# Sequence variants of an antibody Fv modeled against a DUF1330 protein

The target was a DUF1330 domain-containing protein from Burkholderiales, possibly a single domain of it.

Target sequence: MTAYIVCLIDVTDPDGYSKYVELAGPAVQKNGGRFLARGSEVEALEGACRPGRVVIAAFDDMEAARRSYRSPEYQRARTYRIGAASFQAILVSGS

Starting Fv, numbered sequentially along each chain: VH: QVQLVESGGGLVKPGGSLRLSCAASGFTLSTRRMTWIRQAPGQGLEWVSYIIASGNKKYYADSVKGRFTISRDNAKNSLFLQMNSLRVEDTAVYYCARYNSGIPGLVWGQGTTVTVSS VL: DIQMTQSPSSLSASVGDRVTITCRASQSIYLSLNWYQQKPGKAPKLLIYANDDLDSGVPSRFSGSGSGTDFTLTISSLQPEDFATYYCQQLSDNSPGTFGQGTRLEIK

Here is the predicted structure of the unmutated complex.
Amino acid sequence: MTAYIVCLIDVTDPDGYSKYVELAGPAVQKNGGRFLARGSEVEALEGACRPGRVVIAAFDDMEAARRSYRSPEYQRARTYRIGAASFQAILVSGS
Amino acid sequence: QVQLVESGGGLVKPGGSLRLSCAASGFTLSTRRMTWIRQAPGQGLEWVSYIIASGNKKYYADSVKGRFTISRDNAKNSLFLQMNSLRVEDTAVYYCARYNSGIPGLVWGQGTTVTVSS
Amino acid sequence: DIQMTQSPSSLSASVGDRVTITCRASQSIYLSLNWYQQKPGKAPKLLIYANDDLDSGVPSRFSGSGSGTDFTLTISSLQPEDFATYYCQQLSDNSPGTFGQGTRLEIK
Repeated sequence: MTAYIVCLIDVTDPDGYSKYVELAGPAVQKNGGRFLARGSEVEALEGACRPGRVVIAAFDDMEAARRSYRSPEYQRARTYRIGAASFQAILVSGS
Repeated sequence: QVQLVESGGGLVKPGGSLRLSCAASGFTLSTRRMTWIRQAPGQGLEWVSYIIASGNKKYYADSVKGRFTISRDNAKNSLFLQMNSLRVEDTAVYYCARYNSGIPGLVWGQGTTVTVSS
Repeated sequence: DIQMTQSPSSLSASVGDRVTITCRASQSIYLSLNWYQQKPGKAPKLLIYANDDLDSGVPSRFSGSGSGTDFTLTISSLQPEDFATYYCQQLSDNSPGTFGQGTRLEIK
């Protein structure tokens, strides 16, 4: 079943975060990911969740998503965003 | 040139209070996650507290929870650690540290010494 | 919290020796491991970030390796100025940056 990685993000250091984006995009795509959303146009419809940026990436299945996240390319990219953003990511299986 | 300068350390009796300050220069403090790390005499490094850049989430080591409060003042480009109900075990050099941009590491101040004794 | 366990706690070596120090995380931290050097009376200095990347100005005799839970700092040819205590540290977005207990390196 299709799987999704959903990221809720608030960027506080745009320069550091932009280096992460530059490396992470190709890393996700190399590992079979397709970006469905990468935007800052986010509207809270209900509740207190108000991230400044949301990313949604689709994968062929849960294991493909895990391989992408664990990949050396992604994990090195990830090091650039530590301290540059509040970053939460979840992996969810589609129906 | 990035600098972090701690101050406010000193000798205090158990049960007392101190407020540590960390003056930042060469960068804008309000965009950065900041942390306090301490080192007891002859001991290793112990994380004490951190505050995210927005200031709305603060985290504490169990050993200081309820007694210490981390805060920031953007107008003064400064980080603070309010230390209450001090214990002998809190005796240490206290370092202010900043998370780097573009490199996952810390930039450290020179430290300020806190001695808690009768 | 993620616990970091360093070994050995101390060691002695001669100039020119190859030295290794290990660090183990209580759970996978992937590549998010740093190494610091601390000399007496000074603040720690970053040596290696992201497991194996040298910070600016760090001599090439220092190297890092490993991934996941097991990491190694290597000094390929020990110099007199390498007398210090070495710490590993994990960093992540969602947990405190915790340190290993430290390894005190003595030069004979």

All structures and all effects of sequence changes were computational predictions, not measurements.

1. The starting Fv was the first template, the running best against which a variant was compared. Heavy-chain p.Ser54Leu replaced a CDR-H2 serine that had no steady target contact. For this variant, binding probably persisted unchanged. Leu54 packed against target Asp10, but a hydrocarbon side chain offers a carboxylate little, which may explain the lack of benefit. The template was kept.

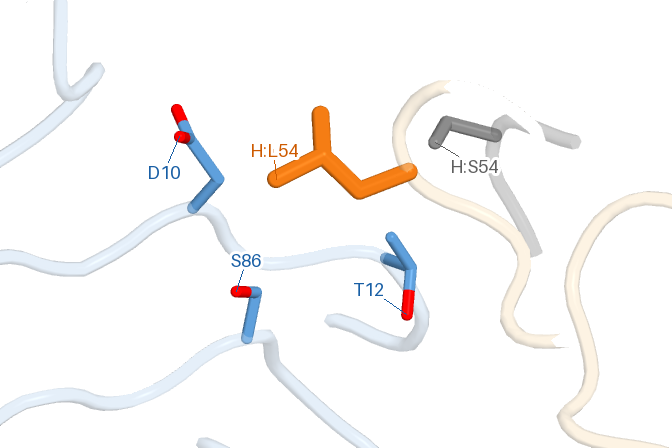
Heavy-chain p.Ser54Leu near target Asp10, Thr12 and Ser86, with the old side chain gray, the new one orange and target residues blue. Only one of the repeated predictions is pictured each time, with dashes for its possible hydrogen bonds; the text counts only contacts that most of the models share.

2. Heavy-chain p.Tyr99Thr was combined with light-chain p.Ser32Val. Tyr99 in CDR-H3 had packed on target Gly83, and Ser32 in CDR-L1 had hydrogen-bonded to target Arg78. The predicted effect on binding was detrimental. Thr99 still met Gly83, whereas Val32, lacking a hydroxyl, only grazed target Gln75 and Thr79. The lost hydrogen bond was a plausible cause, although neither edit was isolated. Both were discarded.

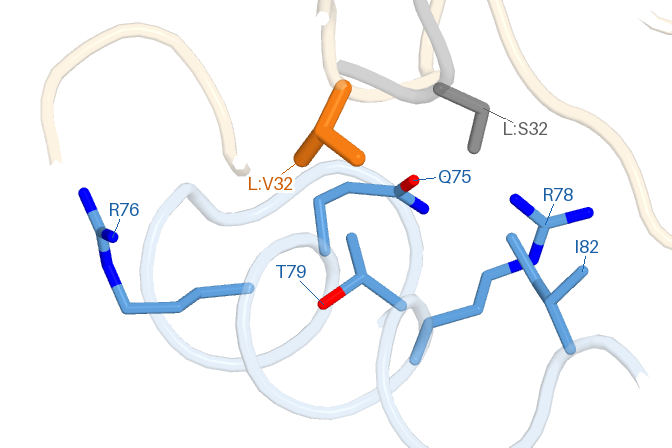
Light-chain p.Ser32Val with target Gln75, Arg76, Arg78, Thr79 and Ile82.

3. Heavy-chain p.Gly102Leu added a side chain where CDR-H3 had lightly brushed target Gly16, Lys19 and Tyr80. The variant was predicted to keep its affinity. Leu102 made only marginal contact with Tyr80. Elsewhere, heavy-chain Ser101 lost its hydrogen bond to target Asp13, and light-chain Leu31 and Ala50 stopped packing on target Arg76 and Thr79, respectively, while the Ala50 backbone gained a hydrogen bond to Arg76. The leucine apparently shifted contacts without finding a snug site. The template stood.

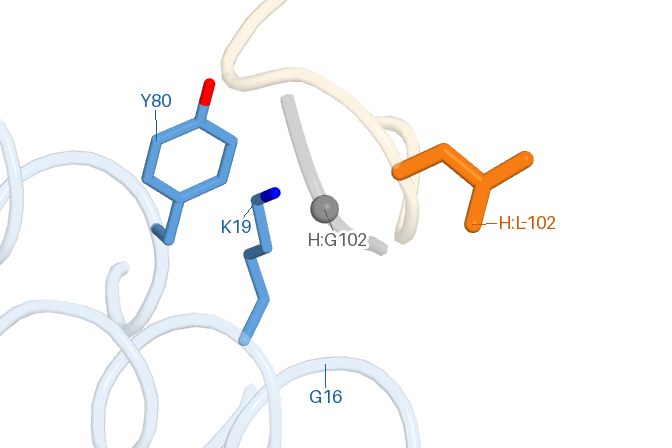
Heavy-chain p.Gly102Leu with target Gly16, Lys19 and Tyr80.

4. Heavy-chain p.Ile52Asn altered a CDR-H2 residue at the fringe of contact with target Ser86. Predicted affinity fell, and the variant could not be placed on the target with confidence. So faint a contact did not explain the result; the hydrophobic isoleucine may have supported its own loop. Ile52 was retained.

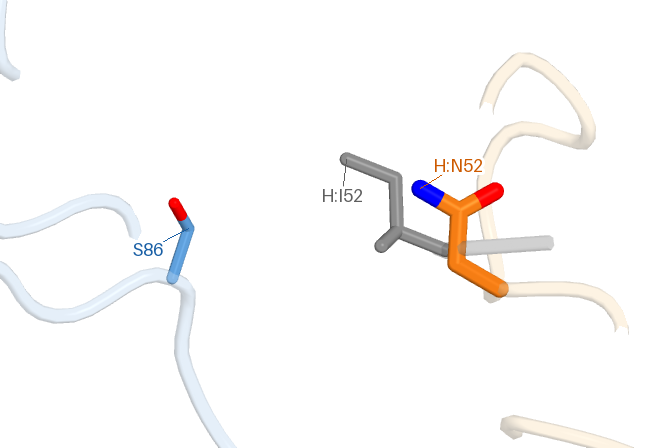
Heavy-chain p.Ile52Asn beside target Ser86.

5. Light-chain p.Asp93Leu replaced a CDR-L3 aspartate that had formed a salt bridge with target Arg81 and packed on target Ile82. In the model, the edit appeared to impair binding severely. No reliable binding orientation emerged. Leucine is of broadly similar shape but uncharged, suggesting that a carboxylate facing Arg81 helped anchor the complex. The edit was dropped.

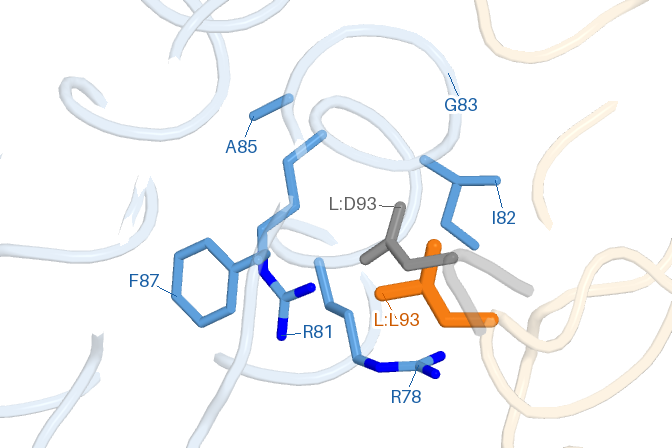
Light-chain p.Asp93Leu with target Arg78, Arg81, Ile82 and Phe87.

6. Heavy-chain p.Gly102Leu was paired with light-chain p.Tyr30Gly. Gly102 had skimmed target Gly16, Lys19 and Tyr80, while Tyr30 in CDR-L1 had packed on target Tyr69, Arg70 and Gln75. For this variant, binding probably deteriorated. Gly30 scarcely reached Gln75, Leu102 scarcely reached Tyr80, and the bond from heavy-chain Ser101 to target Asp13 was again absent. Because the leucine alone had been neutral in variant 3, loss of the broad aromatic surface was the likelier cause. The template was unchanged.

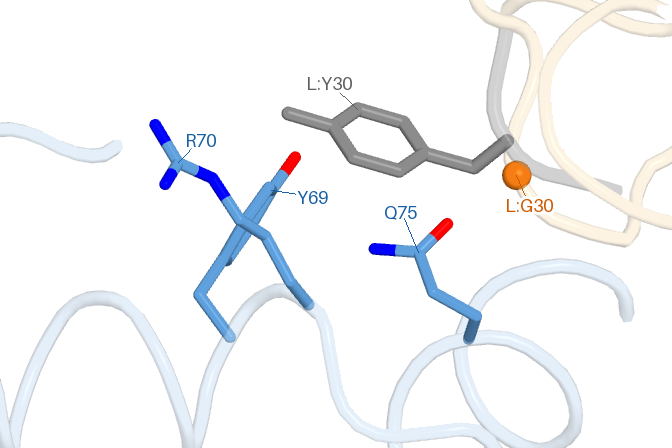
Light-chain p.Tyr30Gly with target Tyr69, Arg70 and Gln75.

7. Heavy-chain p.Arg32His, in CDR-H1, accompanied light-chain p.Ser92Gly, in CDR-L3. The original residues had been in slight contact with target Asp13 and Ile82, respectively. The computed effect on binding was unfavorable. His32 stayed marginally in touch with Asp13, and Gly92 had no steady contact. Light-chain Asp93 gained a salt bridge to target Arg78 but stopped packing on Ile82. Less positive charge near Asp13 or a more flexible CDR-L3 could have been responsible. Neither edit was kept.

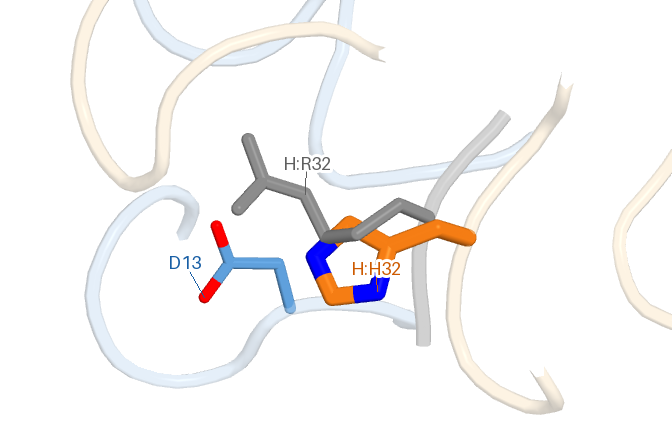
Heavy-chain p.Arg32His beside target Asp13.

8. Light-chain p.Asp93Glu lengthened the acidic side chain that had paired with target Arg81 and rested on target Ile82. The variant was expected to retain its affinity. Glu93 preserved the salt bridge and packed on target Phe87 instead of Ile82. Together with variant 5, this suggested that charge mattered more here than exact length. The template kept Asp93.

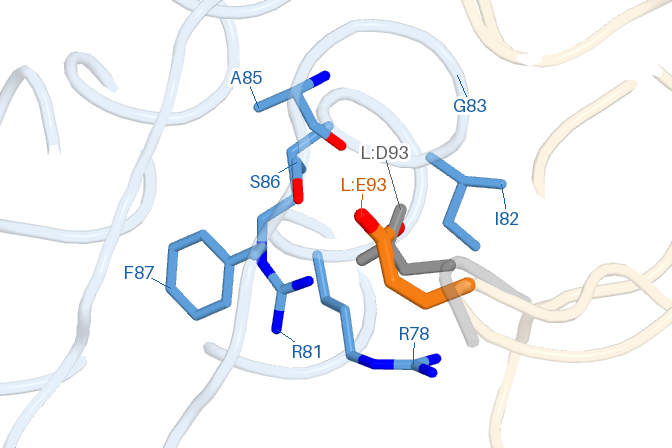
Light-chain p.Asp93Glu with target Arg78, Arg81, Ile82 and Phe87.

9. Light-chain p.Ala50Leu enlarged a CDR-L2 residue that had packed on target Thr79. Predicted affinity dropped sharply, and the model found no dependable arrangement of the complex. The alanine methyl group already reached the target helix, so there was probably too little room for leucine. Ala50 was retained.

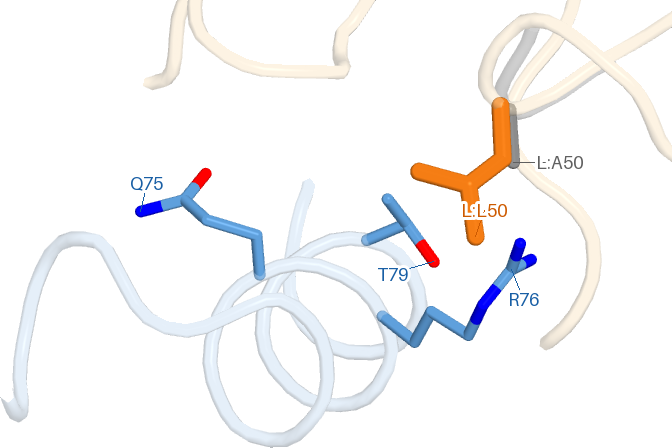
Light-chain p.Ala50Leu with target Gln75, Arg76 and Thr79.

10. Light-chain p.Ser32Trp put an indole in place of the hydroxyl that had hydrogen-bonded to target Arg78. As modeled, it appeared to weaken binding greatly, leaving no confidently docked structure. Tryptophan probably both forfeited the hydrogen bond and crowded the helix. With the valine result in variant 2, this pointed to a site suited to a small polar residue. The edit was discarded.

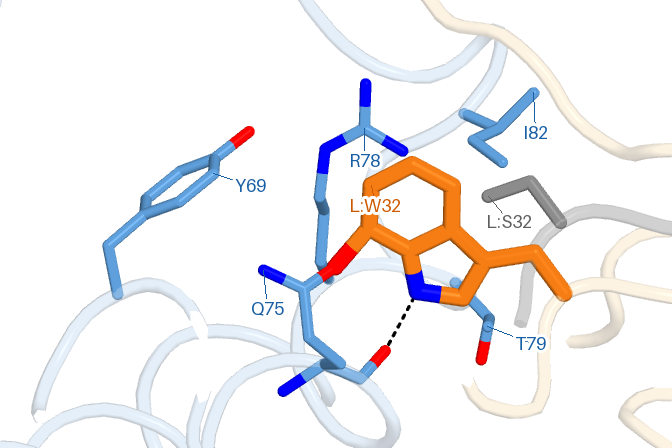
Light-chain p.Ser32Trp with target Tyr69, Gln75, Arg78, Thr79 and Ile82.

11. Light-chain p.Asp53Glu added a methylene group to a CDR-L2 residue that, like neighboring Asp52, had formed a salt bridge with target Arg76. For this variant, binding probably improved. Glu53 made the same salt bridge, so no new contact accounted for the gain; its longer, more flexible side chain may have met the guanidinium group at a better angle. This variant became the template.

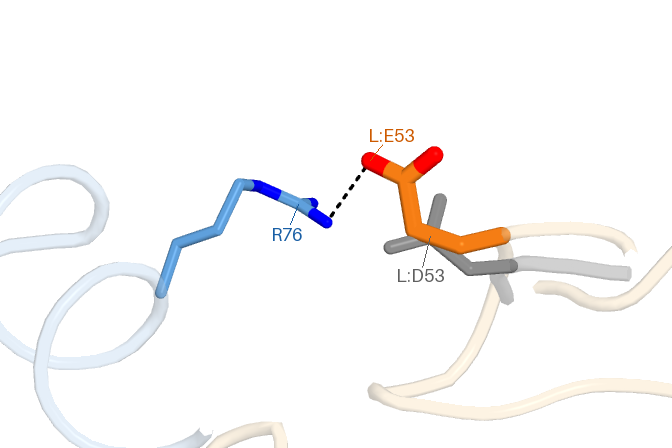
Light-chain p.Asp53Glu beside target Arg76.

12. Light-chain p.Ser92Asn changed a serine that lay just within reach of target Arg78 and Ile82 in the new template. The predicted effect on binding was neutral. Asn92 hydrogen-bonded to Arg78, but the bond may only have repaid the cost of displacing water from the polar groups. The edit was not carried forward.

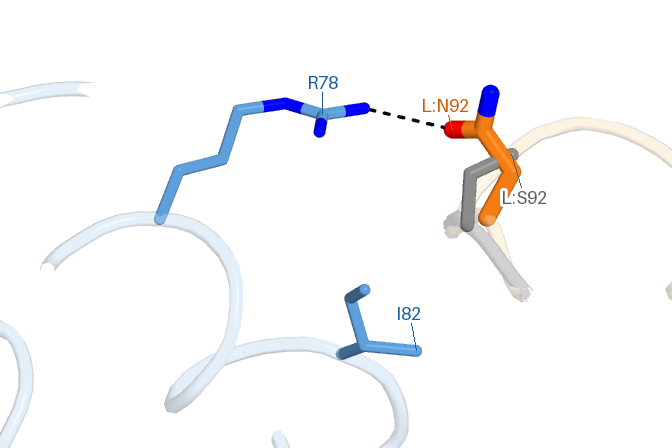
Light-chain p.Ser92Asn with target Arg78 and Ile82.

13. Light-chain p.Tyr30Arg/p.Ala50Thr altered the tyrosine lying on target Tyr69, Arg70 and Gln75 and the alanine lying on target Thr79. The variant was predicted to lose affinity. Arg30 still packed on Gln75 but brought positive charge close to Arg70. Thr50, smaller than the leucine of variant 9, packed on target Arg76 and Thr79 and hydrogen-bonded to the latter. At target Asp13, heavy-chain Arg32 gained packing while heavy-chain Ser101 lost its hydrogen bond. Repulsion and loss of the aromatic ring offered the simplest explanation, though the edits were not separated. The template stood.

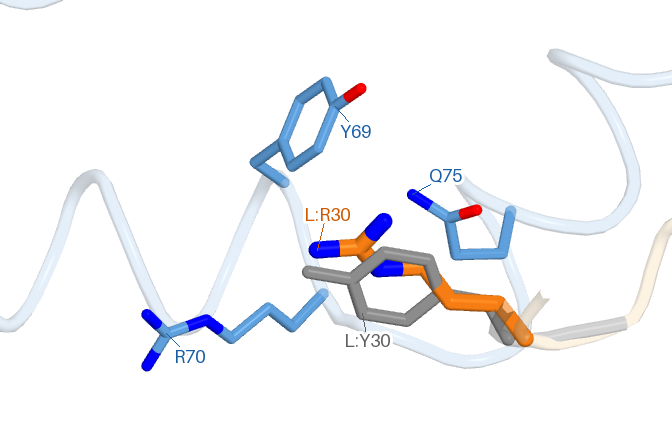
Light-chain p.Tyr30Arg with target Tyr69, Arg70 and Gln75.

14. Heavy-chain p.Gly102Leu/p.Ile103Pro changed adjacent CDR-H3 residues. Gly102 had grazed target Gly16, Lys19 and Tyr80, and Ile103 had grazed Tyr80. Modeled affinity rose. Leu102 now packed on target Asp15, Gly16, Lys19 and Tyr80, and heavy-chain Arg32 packed on target Asp13, while Pro103 made no steady contact. Proline restricts the backbone and may have held the leucine against the helices, a fit not seen in variant 3. Proline was never tried alone, however, so the gain was credited to the pair. Both edits entered the template.

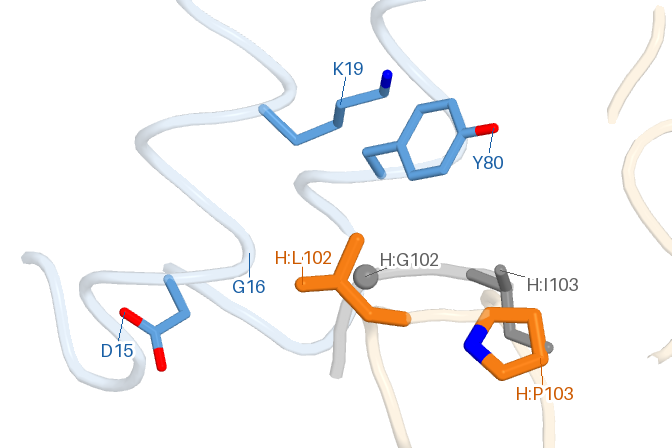
Heavy-chain p.Gly102Leu/p.Ile103Pro with target Asp15, Gly16, Lys19 and Tyr80.

15. Heavy-chain p.Tyr99His/p.Ser101Asn replaced a tyrosine now only lightly touching target Gly83 and the serine hydrogen-bonded to target Asp13. In the model, the pair appeared to impair binding. His99 had no steady contact. Asn101 left Asp13, packed on target Gly16 and Ala84, and hydrogen-bonded to the backbone of target Tyr80 and Ile82. Light-chain Asp93 gained a hydrogen bond to the Gly83 backbone, while heavy-chain Leu102 lost its packing on Gly16. The larger asparagine may have disturbed the loop's fit, or the tyrosine may have supported the loop. Both edits were dropped.

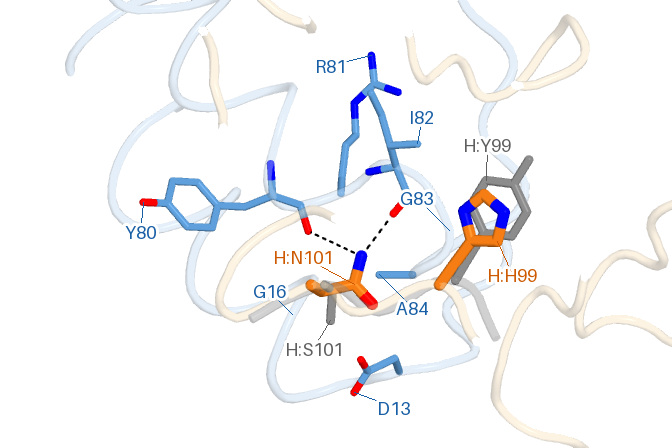
Heavy-chain p.Tyr99His/p.Ser101Asn with target Asp13, Gly16, Tyr80, Ile82, Gly83 and Ala84.

16. Heavy-chain p.Leu102Gly was combined with light-chain p.Asn51Ala. Leu102 had packed on target Asp15, Gly16, Lys19 and Tyr80, whereas Asn51 in CDR-L2 had no steady target contact. For this variant, binding probably weakened. Gly102 retained only a faint contact with Tyr80, and Ala51 remained out of steady contact. This was consistent with the leucine contributing when next to Pro103, although an indirect effect of Ala51 could not be excluded. The template was kept.

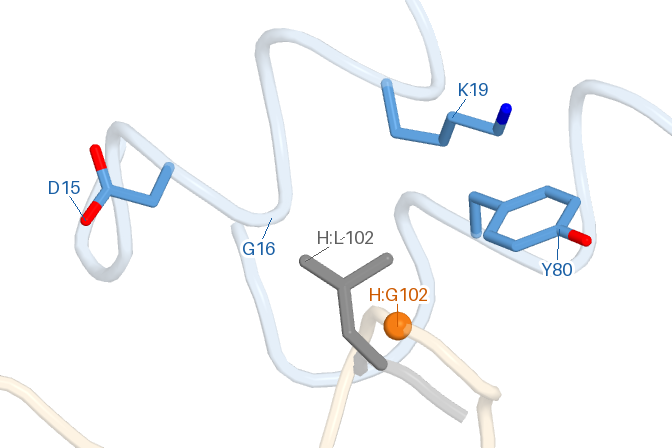
Heavy-chain p.Leu102Gly with target Asp15, Gly16, Lys19 and Tyr80.

17. Heavy-chain p.Pro104Tyr replaced a CDR-H3 proline that had packed on target Thr79 and Tyr80. The computed effect on binding was strongly detrimental. Tyr104 packed on Thr79 and target Ile82 but not on Tyr80. Heavy-chain Thr31 gained packing on target Thr12, and the light-chain Ala50 backbone hydrogen-bonded to target Arg76. These contact changes hardly explained so large a loss; the compact, rigid proline probably helped set the loop's shape. Pro104 was retained.

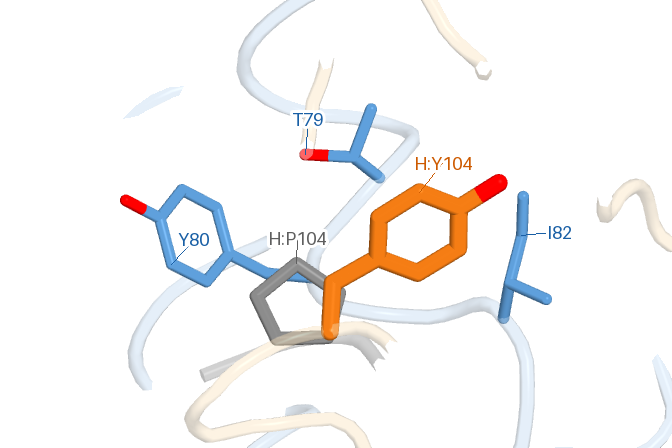
Heavy-chain p.Pro104Tyr with target Thr79, Tyr80 and Ile82.

18. Light-chain p.Asn94Asp introduced a negative charge at a CDR-L3 position that had just brushed target Phe87. The variant was predicted to keep its affinity. Asp94 made no steady contact, and the heavy-chain Thr31 backbone lost a hydrogen bond to target Thr12. The added carboxylate evidently found no basic partner, which may be why it brought no benefit. The edit was not adopted.

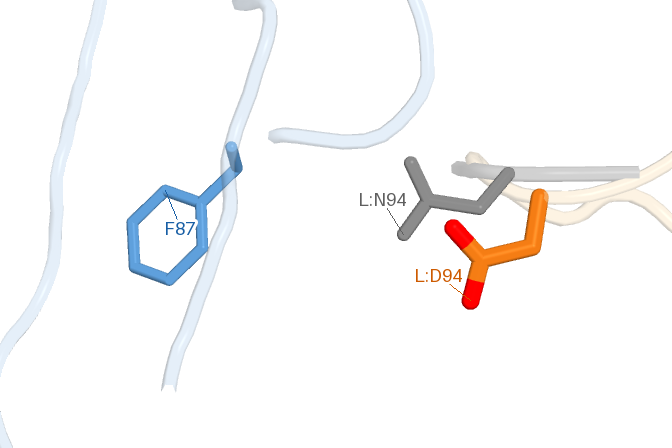
Light-chain p.Asn94Asp beside target Phe87.

The best design overall was variant 14, carrying heavy-chain p.Gly102Leu/p.Ile103Pro and light-chain p.Asp53Glu. It was predicted to bind far better than the starting Fv, although its modeled interface was only moderately confident.

Final Fv: VH: QVQLVESGGGLVKPGGSLRLSCAASGFTLSTRRMTWIRQAPGQGLEWVSYIIASGNKKYYADSVKGRFTISRDNAKNSLFLQMNSLRVEDTAVYYCARYNSLPPGLVWGQGTTVTVSS VL: DIQMTQSPSSLSASVGDRVTITCRASQSIYLSLNWYQQKPGKAPKLLIYANDELDSGVPSRFSGSGSGTDFTLTISSLQPEDFATYYCQQLSDNSPGTFGQGTRLEIK

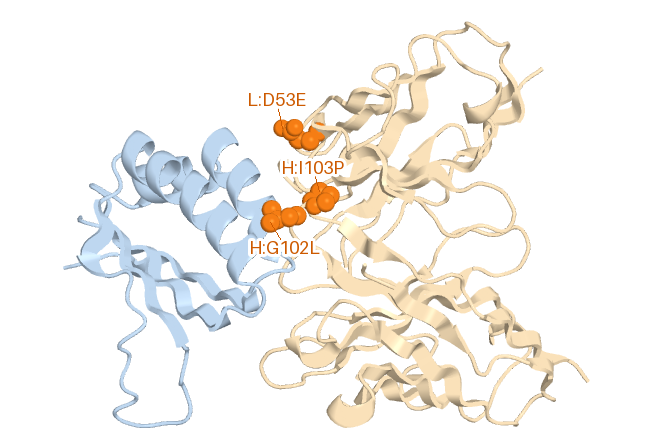
The whole final complex, with the target pale blue, the binder pale orange and side chains differing from the start as orange spheres.

The predictions favored a light chain that met the target's arginine-rich helix with carboxylates: Asp52 and Glu53 facing Arg76, and an acidic residue at 93 facing Arg81, with Asp93 also reaching Arg78 in the final model. They also favored light-chain aromatic Tyr30 across target Tyr69, Arg70 and Gln75, small polar Ser32 at target Arg78, and small Ala50 at target Thr79. Light-chain Leu31 and Leu91 supplied further packing but were not varied.

On the heavy chain, the predictions favored hydrophobic Leu102, followed by Pro103, against target Asp15, Gly16, Lys19 and Tyr80, with compact Pro104 on target Thr79 and Tyr80. Basic Arg32 and the Ser101 hydroxyl engaged target Asp13, while Thr31 and Ala53 met target Thr12. The predictions argued against bulky residues at light-chain 32 and 50 or heavy-chain 104, loss of charge at light-chain 93, and asparagine at heavy-chain 52, and less directly against positive charge near target Arg70. Extra peripheral contacts alone brought no predicted gain.